A phenylalanine on one helix of the target, a response regulatory domain-containing protein from unclassified Ignavibacteria, lay among nonpolar side chains bordered by polar loops. An 88-residue minibinder faced this site, mainly through its third and fourth helices. All structures and effects on binding were computed, from a prediction model's assessment of the interface, and none was measured.

Target sequence: MNILIVDDSPQIRINLKKFLSEIKGINVSGEAESSGDAVELINKIKPELIILDVELKNSSGFDVLKYVKKNMHSIVIMFTNHSSGYKNKAQAERADFFFDKTTELDKLLTTIKDLI

Starting binder: MNLVEFYDKLLKAKKPLSPEDLEEIKKQVDEVIENGGIEEIAKGLLLLTKYYFYLVDNDKPGAEEIQEEVDKLFDRLQEAKKEEEAKQ

## Step 1: L46H and K81I

Binder L46, in helix 3, packed on target F19, L105 and D106, while K81, in helix 4, formed a salt bridge with target E22. According to the model, L46H with K81I likely diminished binding, and the starting design was retained. The variant could not be placed confidently. A polar imidazole may suit this largely nonpolar patch poorly, although the two mutations were not separated.

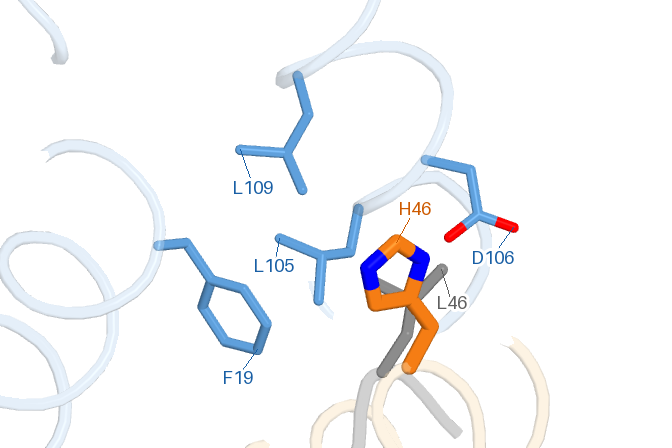
L46H near target F19, L105, D106 and L109, with the old side chain gray, the new one orange and target residues blue. Each close-up shows one of several predicted models, with close polar atoms joined by dashes; the text goes by what most predictions agree on, which may be fewer bonds.

## Step 2: Y7F and K9S

Neither Y7 nor K9, in binder helix 1, touched the target consistently. The predicted interface with Y7F and K9S was about equal to the original, and the pair was dropped. The replacements also made no steady contact.

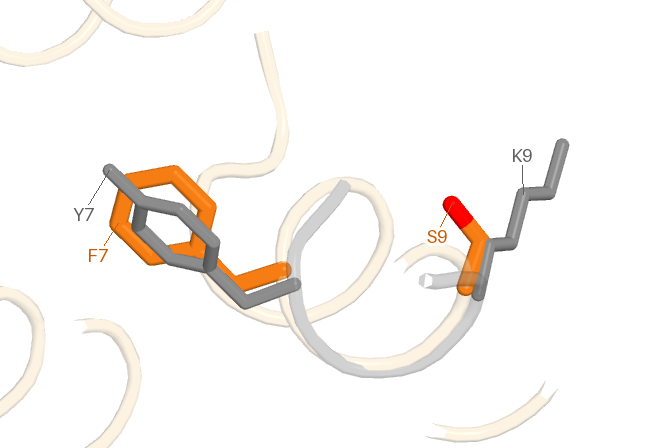
Y7F and K9S, with no target residue close enough to draw.

## Step 3: K50Q

Binder K50, in helix 3, lay against target T102, T103 and L105 and formed a salt bridge with D106. With K50Q, predicted affinity rose sharply, making this the best design so far. Glutamine kept the packing and hydrogen-bonded to the backbone of T102 and L105. Its amide can both donate and accept hydrogen bonds, which probably suited this stretch of backbone well enough to outweigh the lost salt bridge.

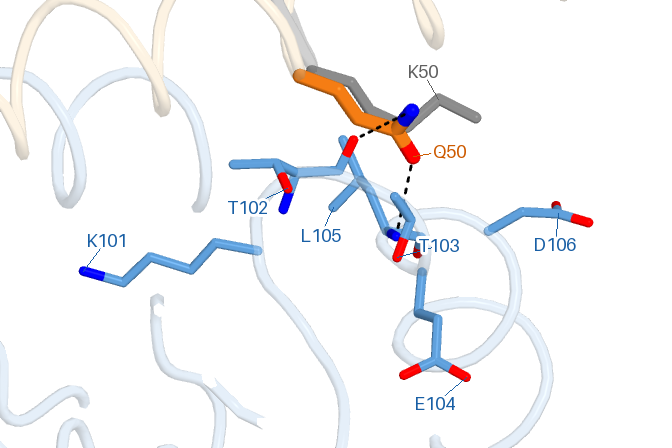
K50Q beside target residues K101 to D106.

## Step 4: F53H and V56L

In binder helix 3, F53 contacted target I12, N15, L16, F79, K101 and L105, and V56 rested on I12. The predicted outcome of F53H with V56L was a large loss of affinity, so both were discarded. No reliable binding arrangement emerged. Histidine probably served the mostly hydrophobic pocket poorly, though the larger leucine may also have contributed.

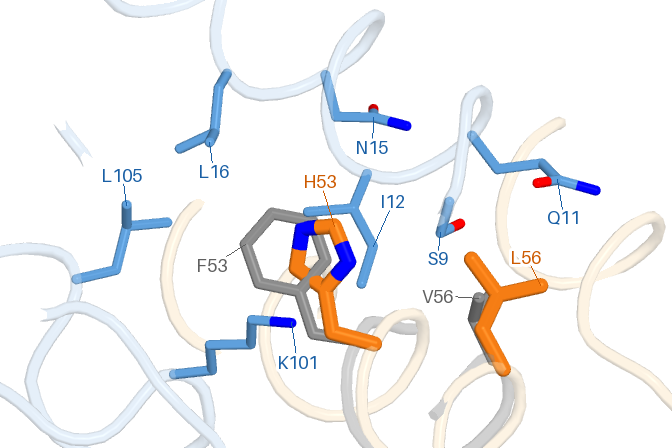
F53H and V56L, laid onto the earlier design's pose, near target Q11, I12, N15, L16, K101 and L105.

## Step 5: N58Q and K81E

Binder N58, in helix 3, grazed target N81 and H82, and binder K81 paired with target E22. The N58Q/K81E mutant was expected to bind much like the best design so far and was not kept. Q58 hydrogen-bonded to H82, while E81 placed a negative charge near E22. These effects may have cancelled, or both may have been minor.

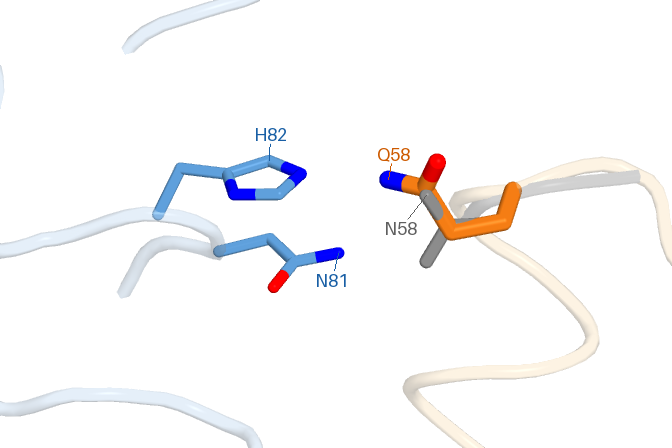
N58Q near target N81 and H82.

## Step 6: L46I and Q78V

Binder L46 now touched target L105 and D106, and Q78, in helix 4, hydrogen-bonded to E22. The modelled interaction gained strength with L46I and Q78V, and both were carried forward. I46 reached F19 as well, V78 only brushed E22, and binder L11, V56 and F74 picked up contacts. Better nonpolar packing is a plausible cause, but neither mutation can be credited alone.

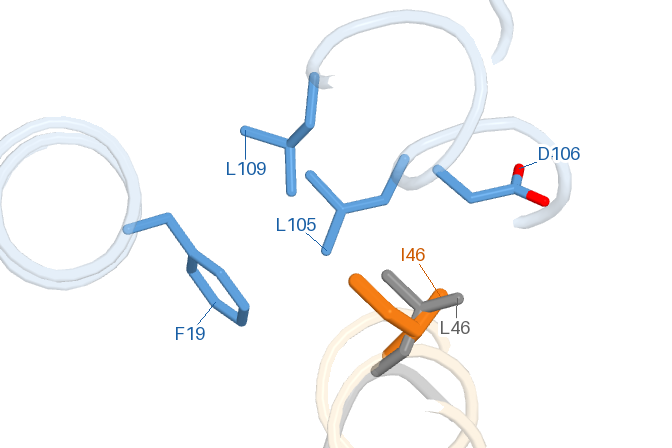
L46I near target F19, L105, D106 and L109.

## Step 7: I46K

Binder I46 packed on target F19, L105 and D106. The model indicated that I46K likely weakened binding, and isoleucine stayed. Lysine formed a salt bridge with D106 but lost F19, suggesting that an ion pair could not replace hydrophobic contact here.

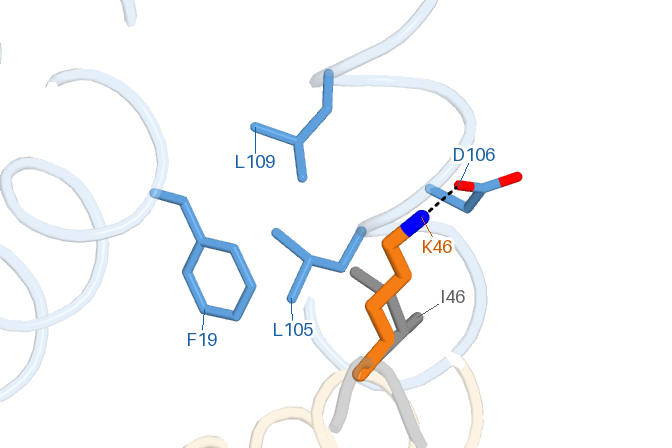
I46K near target F19, L105, D106 and L109.

## Step 8: Q50I and F74Y

Binder Q50 by now hydrogen-bonded to the backbone of target T102, E104 and L105, while F74, in helix 4, lay on K18, F19 and E22. The computed interface with Q50I and F74Y was far worse than that of the best design so far, and the pair was rejected. I50 preserved the packing without the hydrogen bonds. Y74 hydrogen-bonded to E22 but left K18 and F19. Either loss could have mattered.

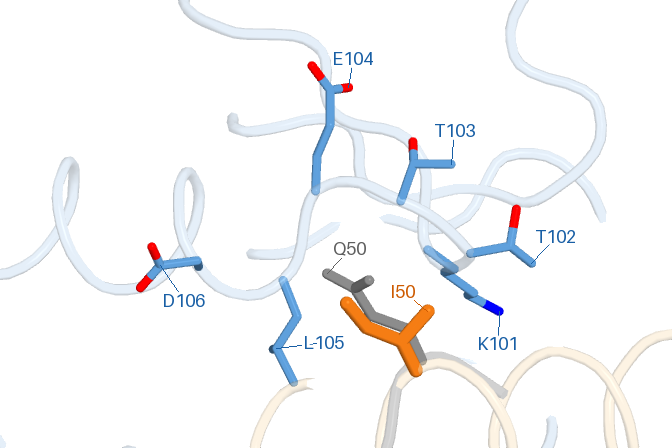
Q50I beside target residues K101 to D106.

## Step 9: Q50S and V56N

Binder Q50 engaged the target backbone, and V56 packed on Q11 and I12. When Q50S and V56N were introduced, predicted affinity fell, and neither was retained. S50 touched only T102, apparently too short to make glutamine's hydrogen bonds. N56 exchanged its packing for a hydrogen bond to target S9, which may have added to the cost.

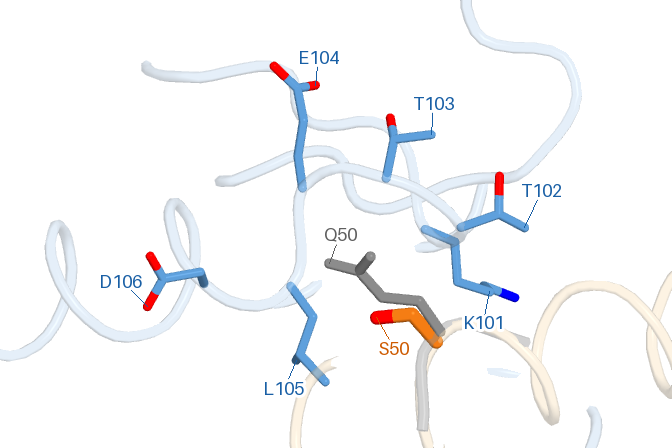
Q50S beside target residues K101 to D106.

## Step 10: K14R and Y54L

Binder K14, in a loop, had no steady contact, and Y54, in helix 3, only skimmed target T102. For K14R with Y54L, the prediction was essentially unchanged affinity, and the pair was set aside. R14 made no lasting contact. L54 packed on T102 while binder L11 lost it, possibly an even trade.

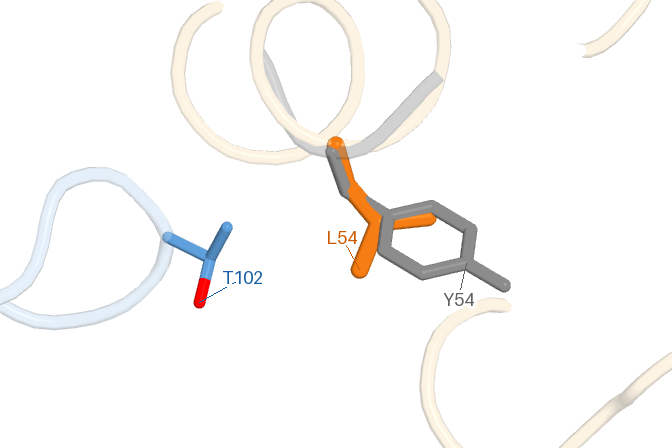
Y54L near target T102.

## Step 11: N2S and K14R

Binder loop residues N2 and K14 both lacked consistent target contacts. The N2S/K14R mutant was predicted to bind about as avidly as the best design so far, which stood. R14 hydrogen-bonded to target T102 this time, but a bond absent in the previous step was probably marginal.

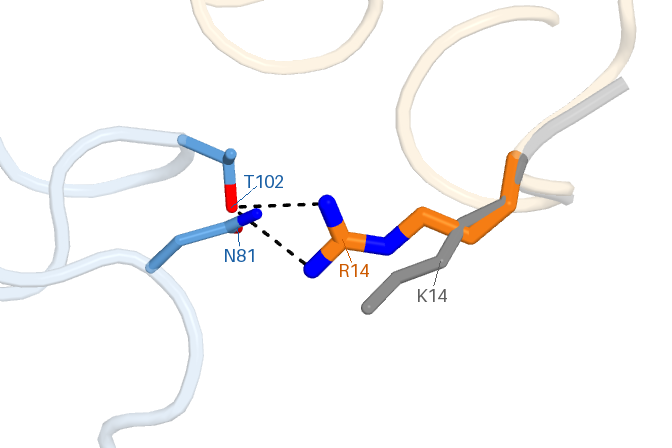
K14R near target N81 and T102.

## Step 12: Q50F

Binder Q50 combined backbone hydrogen bonds with packing on target T102, T103 and L105. The modelled interaction lost a great deal of strength with Q50F, so glutamine remained. The ring packed on T102 through L105 but could not form those bonds. This single mutation suggested that nonpolar bulk was no substitute for the amide.

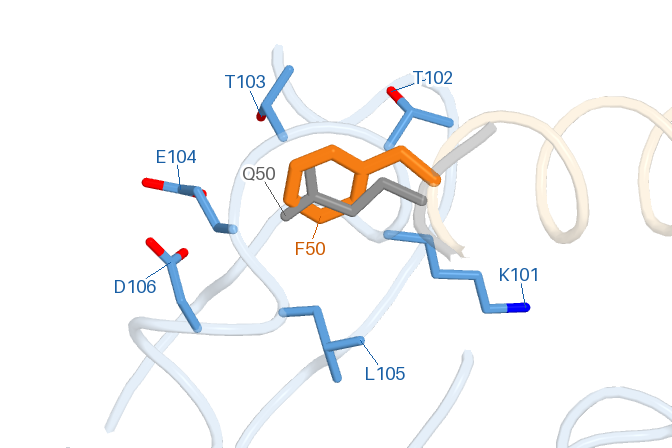
Q50F beside target residues K101 to D106.

## Step 13: I38L and D59N

Binder I38, in helix 3, and D59, in a loop, had no steady partners on the target. By the model's account, I38L with D59N likely had no effect on binding, and neither was adopted. Both new side chains likewise stayed clear of the target.

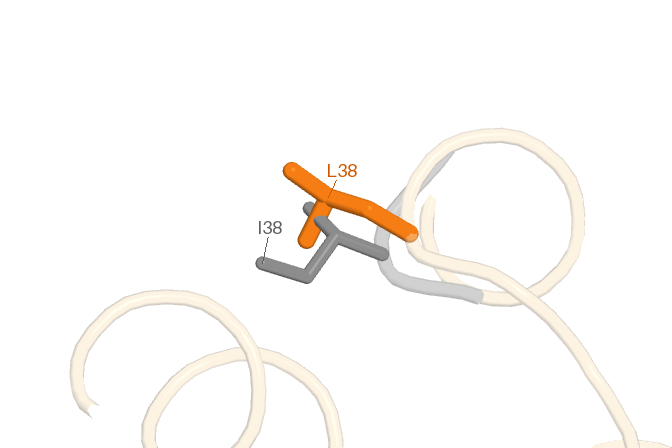
I38L, with no target residue near enough to show.

## Step 14: E64D

Binder E64, in helix 4, made no persistent target contact. The predicted interface with E64D roughly matched that of the best design so far, which was retained. Aspartate preserved the charge and also remained unengaged.

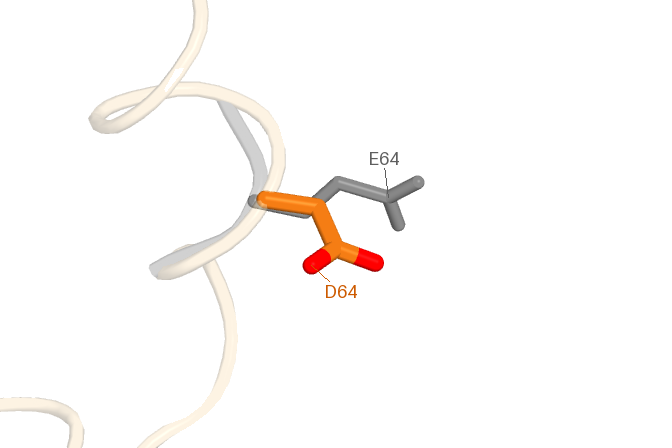
E64D, with no target residue within drawing range.

## Step 15: I46A

Binder I46 covered target F19, L105 and D106. With I46A, predicted affinity declined, and the mutation was discarded. Alanine lost F19 and scarcely reached the other two, so a methyl group was probably too small for this patch.

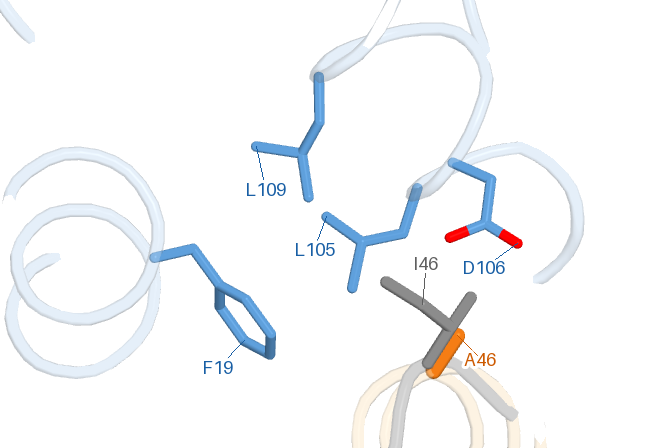
I46A near target F19, L105, D106 and L109.

## Step 16: L17P and I33V

Neither binder L17, in a loop, nor I33, in helix 2, steadily touched the target. The predicted outcome of L17P with I33V was a gain of affinity, and both were kept. The new residues made no steady contact either, so direct contacts did not explain the gain. An effect on the binder's own fold is possible.

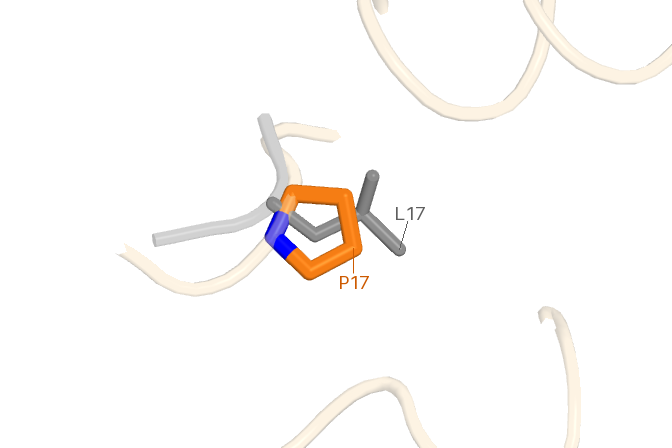
L17P, with no target residue close enough to draw.

## The resulting design and its site

The best design overall carried L17P, I33V, L46I, K50Q and Q78V. Its interface was modelled confidently, and its predicted binding far exceeded that of the start.

Final binder: MNLVEFYDKLLKAKKPPSPEDLEEIKKQVDEVVENGGIEEIAKGLILLTQYYFYLVDNDKPGAEEIQEEVDKLFDRLVEAKKEEEAKQ

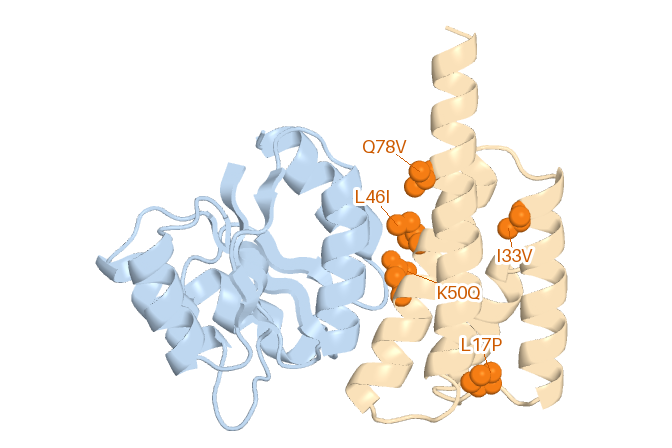
The final complex, with the target pale blue, the binder pale orange and side chains that differ from the start as orange spheres.

The predictions favored an interface carried by binder helix 3. The clearest preference was for glutamine at position 50, hydrogen-bonding to the backbone of target T102, E104 and L105. Lysine and phenylalanine fared far worse there, and variants containing isoleucine or serine also lost ground. Position 46 favored a sizeable aliphatic residue against target L105, near F19, rather than a small or charged one.

Tested only in paired mutations, F53 in the hydrophobic pocket, V56 on target I12 and F74 on K18 and F19 appeared worth preserving, as variants with more polar replacements were predicted to bind less well. Binder L45 and T49 on F19, the D57–K101 and D71–K18 salt bridges and the Q67–N15 hydrogen bond (binder residue first) persisted but were never varied. Overall, the predictions favored nonpolar cover over the hydrophobic center and an amide reaching the adjacent backbone, and disfavored trading either for a salt bridge with target D106.